Scientist: The target is a DUF2442 domain-containing protein from an unclassified Massilia: MIGIFLKSAKVTSINSYGFWIQCGEEELYLPFVEFPWFEHATVPQICKVRYVSSTRLYWPDLDLDFTLESLRNPVASPNSTFHYDC

The starting nanobody, numbered sequentially along its chain, is: QVQLQESGGGLVQPGGSLRLSCAASGDISGDYVVGWYRQAPGHQRELVAVKRTGGYVYYTESVKGRFTISRDNARKMVYLQMNSLKPEDTAVYYCNARILFGSGSRGRIDNYWGQGTQVTVSS

Predicted structure:
């Protein structure tokens, strides 16, 4: 049961400009202008994400595999006063 | 492996122009997003401009109409033309690339940064 010991990944908020994802204790912001592979994705497609290793996230309905390092961006995240559950 | 190196920074008077260059080593053909970011002292790094394969271009509002991002595929270069420069544009400018590797239905995206080049706009 390897998956039980790994961090979970969850999309915590989506708006017209991008989305936030919680990866363990880390929260990442993925704006669509910087990650255009999500630009035309539906909410269910964006929200279906899982770890495929300790360092990689996979979106099965988009067939995209990102290293966590590629998602980490030094650009400051906007403050958000609301979240949407997936 | 991709490495990025910026050049073209310097000191310029308000209203002046500079062109930043970002030389890429390695393969950055295919589906990719290149961008310019900047970081002023005491501030977080901010997005300036982004360009994707296939023509999508975005500029942050404060530079729109003054800055132009472009790419020369033959030379593996990314450029930022900066016109009508203002003191508020003073920052270290960084080149970035997010590159889709792999084929077919399962692609892998990796992220690359340059070391930065200083732009100072001062009278």
């Amino acid at each position: 049961m390897i998956g039980i010991f790994l961090k979970s990944a969850k999309v915590t908020s989506i708006n017209s400009y991008g989305f936030w994802i919680q990866c363990g204790e880390e929260e990442l912001y993925l704006p669509f202008v910087e990650f255009p592979w999500f630009e035309h994705a539906t909410v269910p497609q964006i929200c279906k994400v899982r770890y495929v290793s300790s360092t990689r996230l996979y979106w099965p309905d988009l067939d995209l595999d990102f290293t966590l390092e590629s998602l980490r961006n030094p650009v400051a995240s906007p403050n958000s006063t609301f979240h949407y559950d997936c | 492996q991709v490495q990025l190196q910026e050049s073209g920074g310097g000191l310029v008077q308000p209203g002046g122009s500079l062109r930043l260059s970002c030389a890429a080593s390695g393969d950055i053909s295919g589906d990719y997003v290149v961008g310019w970011y900047r970081q002023a002292p005491g501030h977080q790094r901010e997005l300036v401009a982004v360009k994707r394969t296939g023509g999508y271009v975005y500029y942050t509002e404060s530079v729109k109409g003054r800055f132009t991002i472009s790419r020369d595929n033959a030379r593996k270069m990314v450029y930022l033309q900066m016109n009508s420069l203002k003191p508020e544009d003073t920052a270290v400018y960084y080149c970035n690339a997010r590159i889709l590797f792999g084929s077919g239905s399962r692609g892998r995206i990796d992220n690359y940064w340059g070391q930065g080049t200083q732009v100072t706009v001062s009278s």

Colleague: Every structure and binding outcome here is computed rather than measured.

Scientist: Is the binder's G107N and I109N pair, in CDR3, bad news for binding?

Colleague: Yes, predicted binding suffers badly, and no reliable pose emerges. In the starting design, both residues make backbone hydrogen bonds with target D65, and I109 rests against target W37, L64 and F66. A polar asparagine probably suits that greasy patch poorly, though either mutation could be responsible. The start remains the incumbent, our best design so far.

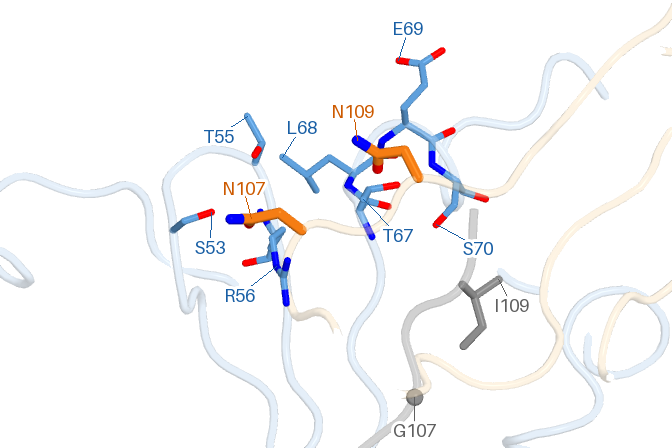
G107N and I109N on the earlier pose near target R56, T67 and S70, with old side chains gray, new ones orange and target residues blue. Only one of the repeated predictions is pictured each time, with dashes for its possible hydrogen bonds; a bond that most other predictions lack is treated as absent in the text.

Scientist: Does the variant with Y32H in CDR1 and R108F in CDR3 show enhanced affinity over the incumbent?

Colleague: Yes, predicted affinity is greatly enhanced, and both mutations are kept. Binder R108 sat beside target R56, positive against positive, whereas F108 lies against target D65 without that repulsion. Binder Y32 had no steady contact, and H32 only grazes target W37. Charge relief is a plausible explanation, but this step cannot divide the credit.

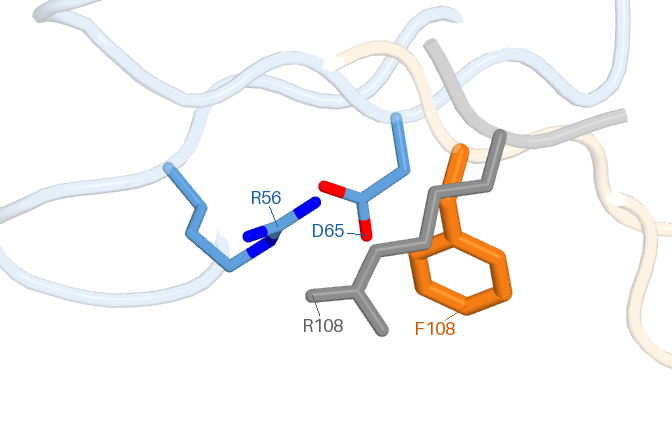
R108F near target R56 and D65, with the old binder laid onto the new pose.

Scientist: Do V33I in CDR1 and L100D in CDR3 strengthen binding?

Colleague: No, predicted binding gets much weaker, with no dependable pose. In the incumbent, binder V33 touches target P36, and binder L100 touches target W37. Aspartate puts a charge where leucine met an aromatic ring, which may be costly, but the bulkier isoleucine could also contribute.

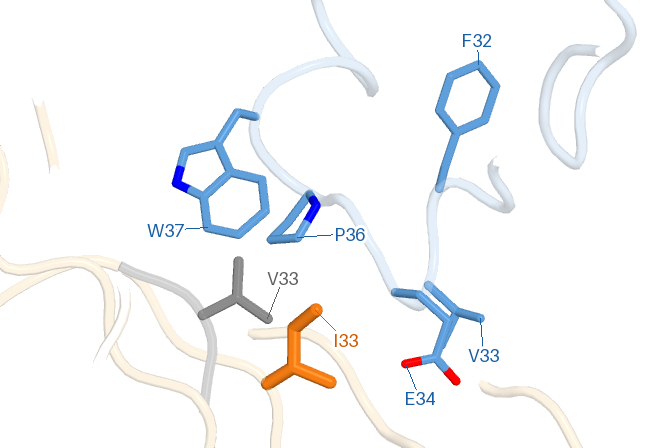
V33I near target E34, P36 and W37.

Scientist: Relative to the incumbent, is G107E a tighter or a looser binder?

Colleague: Looser, by prediction. Glutamate keeps the backbone hydrogen bonds that glycine makes with target D63 and D65, so lost contacts there don't explain it. My inference is that a negative side chain is unwelcome near those aspartates.

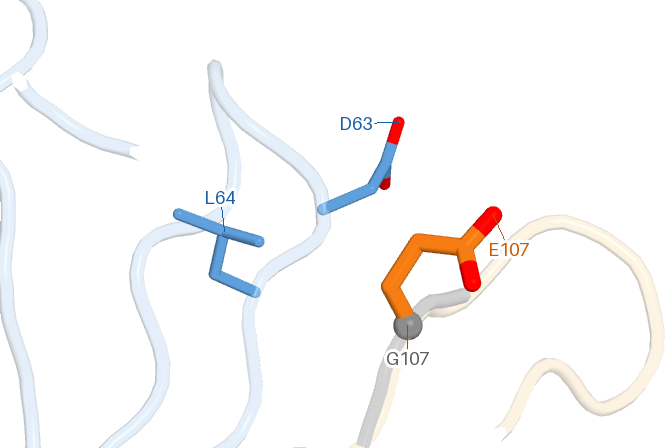
G107E beside target D63 and L64.

Scientist: Would R52Y in CDR2, together with G107W, tighten or loosen the grip?

Colleague: Tighten it, the predictions say, and this becomes the incumbent. Binder R52 only leaned on target P36. Y52 keeps that contact, adds one with target V33, and hydrogen-bonds to that valine's backbone. W107 retains the backbone bonds to target D63 and D65. The pose also shifts, bringing binder L100 against target F66 and binder I109 against target F35. Better nonpolar packing may explain the gain, but neither mutation is tested alone.

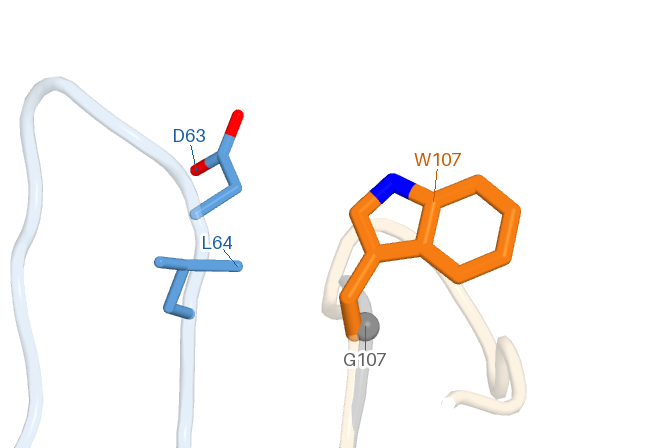
G107W beside target D63 and L64.

Scientist: Tell me whether F108R, restoring the original arginine, gains or loses affinity.

Colleague: It loses a great deal of predicted affinity. F108 rests against target R56 and D65, while arginine again brings like charges together at R56. The binder's L100 and I109 also lose their newly gained aromatic contacts. This single mutation shows that phenylalanine is favored over arginine here, probably in part because it avoids repulsion.

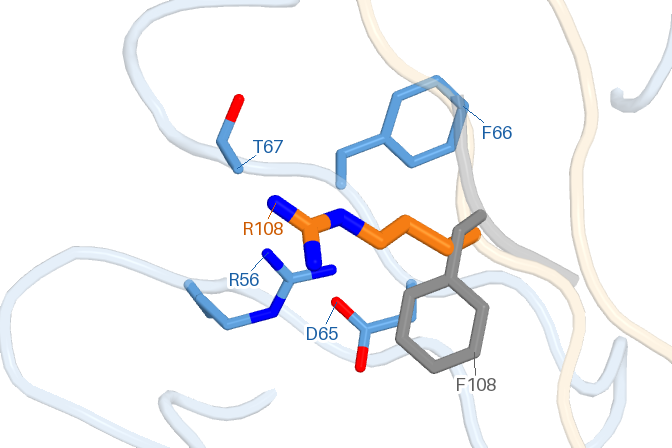
F108R near target R56, D65 and F66.

Scientist: Is R106W, in CDR3, bad news for binding?

Colleague: Yes, predicted binding falls sharply, and the complex cannot be placed with confidence. Binder R106 lies against target Y58 and forms a salt bridge with target D65. Tryptophan offers a broad surface but no positive charge, so the missing bridge is a likely cause.

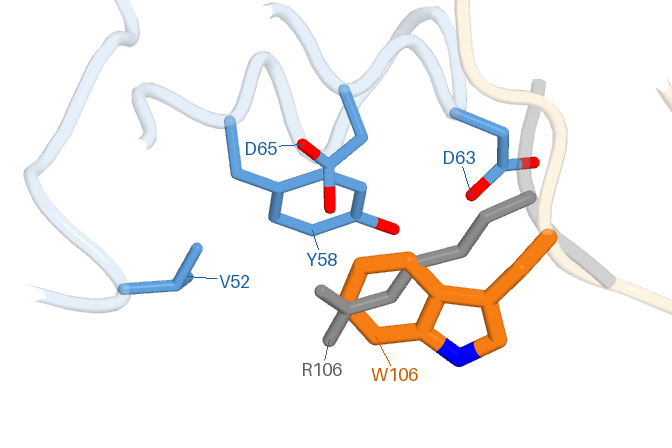
R106W near target Y58, D63 and D65.

Scientist: Does the R106S and F108W variant show enhanced affinity over the incumbent?

Colleague: No, predicted affinity is greatly diminished, and the pose is uncertain. Serine cannot replace arginine's charge or reach at target D65 and Y58. Tryptophan adds bulk where F108 meets target R56 and D65. Either change could hurt.

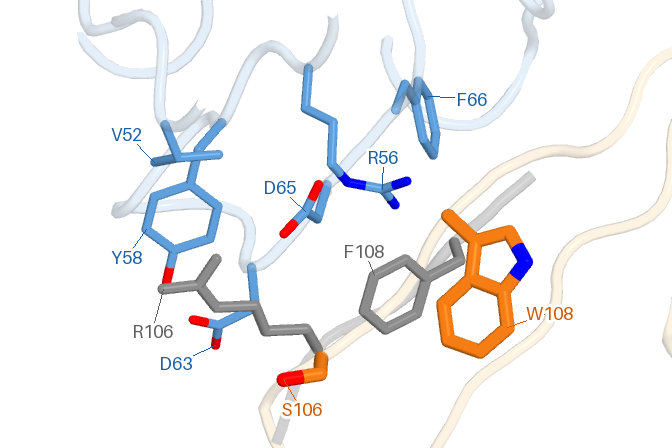
R106S and F108W on the earlier pose near target R56, Y58 and D65.

Scientist: Does R106D strengthen binding?

Colleague: No, binding is predicted to be far weaker, again without a trustworthy pose. The binder now offers a negative charge where arginine paired with target D65, with target D63 also nearby. Aromatic, small polar and acidic replacements all fare poorly, which suggests that this spot needs a positive charge.

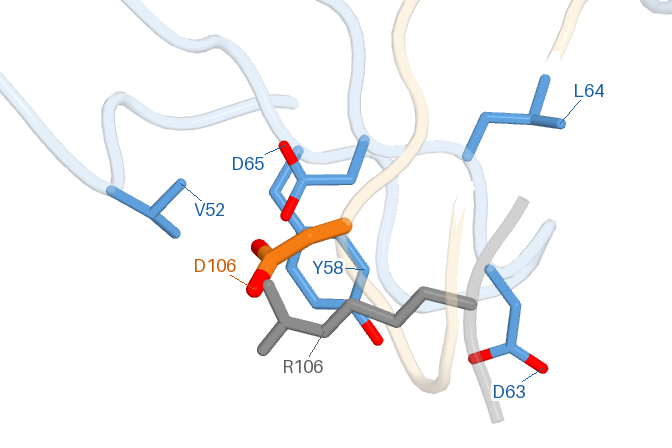
R106D on the earlier pose near target Y58, D63 and D65.

Scientist: With V33N and L100W, is the binder tighter or looser than the incumbent?

Colleague: Much looser in the prediction, with no settled pose. Binder V33 covers target P36 and W37, and binder L100 contacts target W37 and F66. Asparagine adds polarity to that nonpolar surface, and tryptophan may crowd it. As with the earlier pair at these positions, their effects cannot be separated.

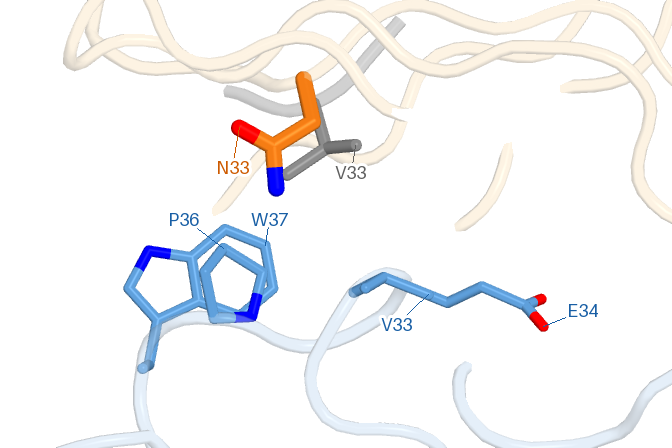
V33N on the earlier pose near target P36 and W37.

Scientist: Would the binder's Y58N in CDR2, plus F108Y, tighten or loosen the grip?

Colleague: Loosen it, as modelled. Binder N58 still touches target V33, as tyrosine did, and Y108 still meets target R56 and D65. With the same partners retained, the contacts don't explain the drop. The smaller surface at 58 and the added hydroxyl at 108 are both candidates.

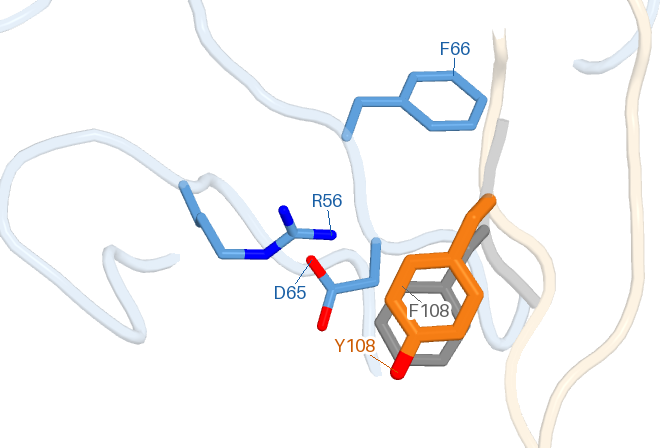
F108Y near target R56, D65 and F66.

Scientist: Tell me whether D31F in CDR1, combined with F108W, gains or loses affinity.

Colleague: It loses predicted affinity by a wide margin. Binder D31 hydrogen-bonds to target W37, whereas F31 finds no steady partner. W108 gives up phenylalanine's contact with target D65 and only brushes target R56. The pose shifts, and the framework's Y37 and R45 lose their packing against target E34 and P74, respectively. Either larger ring might be unseating the binder.

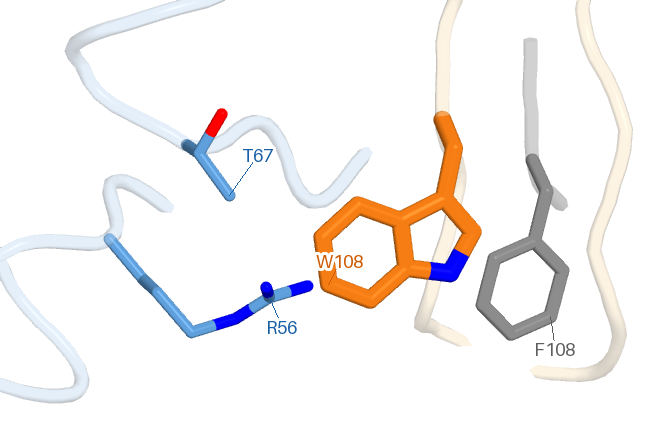
F108W near target R56 and T67, with the old binder laid onto the new pose.

Scientist: Is W107I bad news for binding?

Colleague: No, it's neutral news in the prediction, so W107 stays. Isoleucine preserves the backbone bonds to target D63 and D65 and adds a contact with target L64. Elsewhere, binder Y52 trades its hold on target V33 for a contact with target W37. Position 107 apparently works mainly through its backbone and accepts quite different nonpolar shapes.

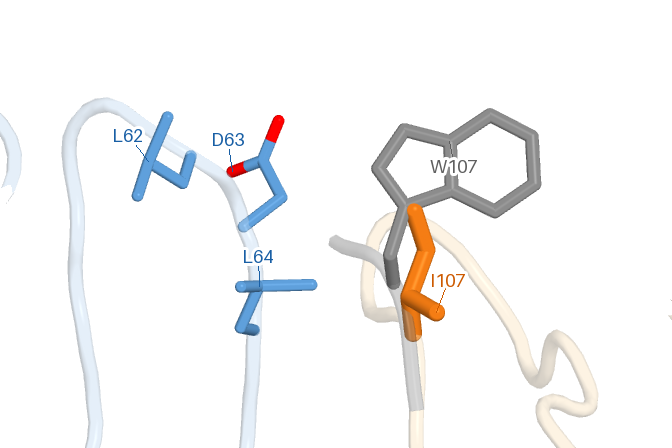
W107I beside target L62, D63 and L64.

Scientist: Does the variant with T53S in CDR2 and R98K in CDR3 show enhanced affinity?

Colleague: Yes, predicted affinity is enhanced, and both mutations join the incumbent. Neither threonine nor serine at binder position 53 has a steady target contact. K98 keeps arginine's packing against target F35 and W37 but loses the salt bridge to target E34, and binder I109 slips off target F35. The contacts don't account for the gain, and neither mutation can claim it alone.

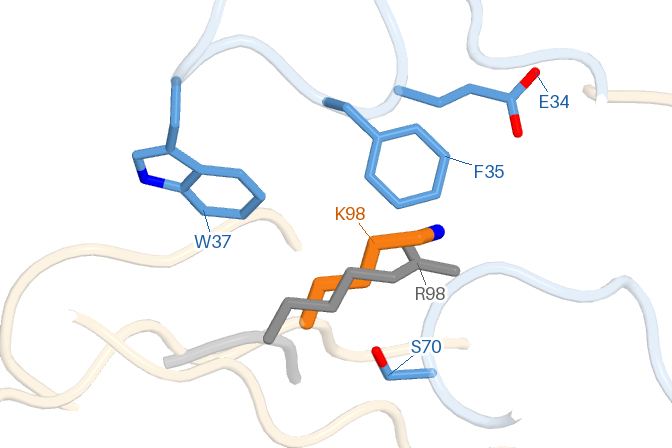
R98K near target E34, F35 and W37.

Scientist: Does W107R strengthen binding?

Colleague: No, predicted binding gets far weaker. Arginine keeps the backbone bond to target D65 and hydrogen-bonds to the backbone of target L62 and D63. However, the pose shifts: binder L100 leaves target W37 and F66, and binder D31 loses its packing on W37. The new polar contacts seem to come at the expense of the aromatic patch. Both charges have now fared poorly at 107, despite the acidic neighbors.

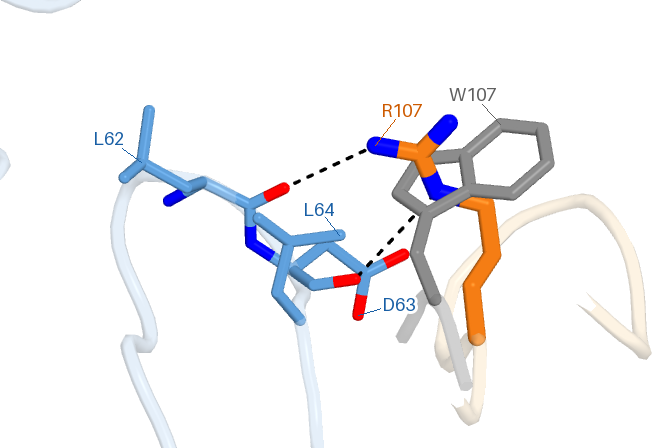
W107R beside target L62, D63 and L64.

Scientist: Relative to the incumbent, is the variant with K98L and S105T, both in CDR3, tighter or looser?

Colleague: Far looser by prediction, and no convincing pose is found. Binder K98 lies along target F35 and W37, while binder S105 only skims target D63. Leucine removes a positive charge near target E34 and substitutes a shorter, branched chain. That may matter, though the threonine cannot be ruled out.

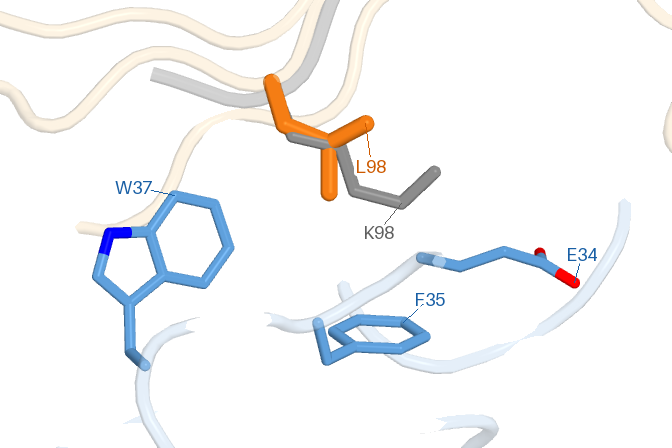
K98L on the earlier pose near target E34, F35 and W37.

Scientist: Would I109L tighten or loosen the grip?

Colleague: Tighten it, according to the prediction, and it is kept. Binder I109 touches target W37 and F66. Leucine holds both and also reaches target F35 and S70. The two side chains are equally large, so moving the branch point outward probably gives a better fit among those rings.

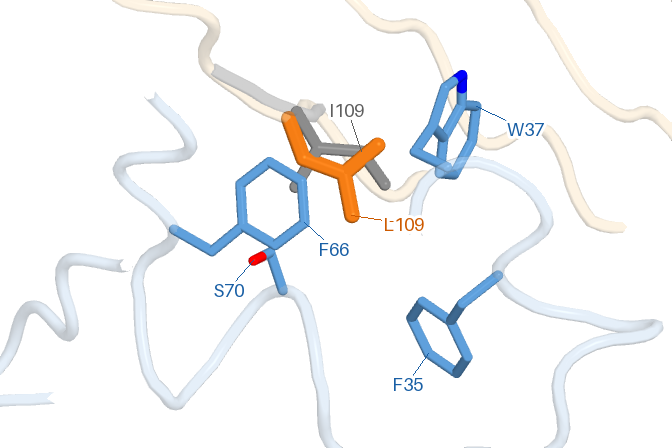
I109L among target F35, W37, F66 and S70.

Scientist: Which design comes out best overall?

Colleague: The one carrying Y32H, R52Y, T53S, R98K, G107W, R108F and I109L. It has a confidently modelled interface and is predicted to bind far better than the start: QVQLQESGGGLVQPGGSLRLSCAASGDISGDHVVGWYRQAPGHQRELVAVKYSGGYVYYTESVKGRFTISRDNARKMVYLQMNSLKPEDTAVYYCNAKILFGSGSRWFLDNYWGQGTQVTVSS

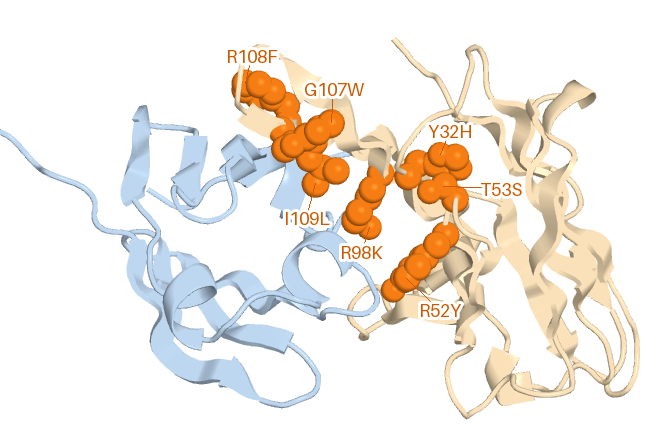
The final complex, with the target pale blue, the binder pale orange and side chains that differ from the start as orange spheres.

Scientist: So what does this target want from a binder?

Colleague: The predictions favor nonpolar cover for target F35, P36, W37 and F66. The binder supplies it with leucine at 109, alongside V33, L100 and the long chain of K98, while D31 hydrogen-bonds to target W37.

Along the target's strand from D63 to D65, they favor arginine at binder position 106 for the salt bridge, a nonpolar residue such as tryptophan or isoleucine at 107 with its backbone bonds intact, and phenylalanine at 108 beside target R56. Binder Y52 and Y58 cover target V33, and the framework meets target E34 and P74, although no single mutation tests those contacts.

The clearest things to avoid are replacing R106, putting either charge at 107, and setting arginine at 108 against target R56. On the weaker evidence of paired mutations, the predictions also disfavor polar residues in place of the binder's V33, L100 or L109, larger rings at 31, 100 or 108, and leucine at 98.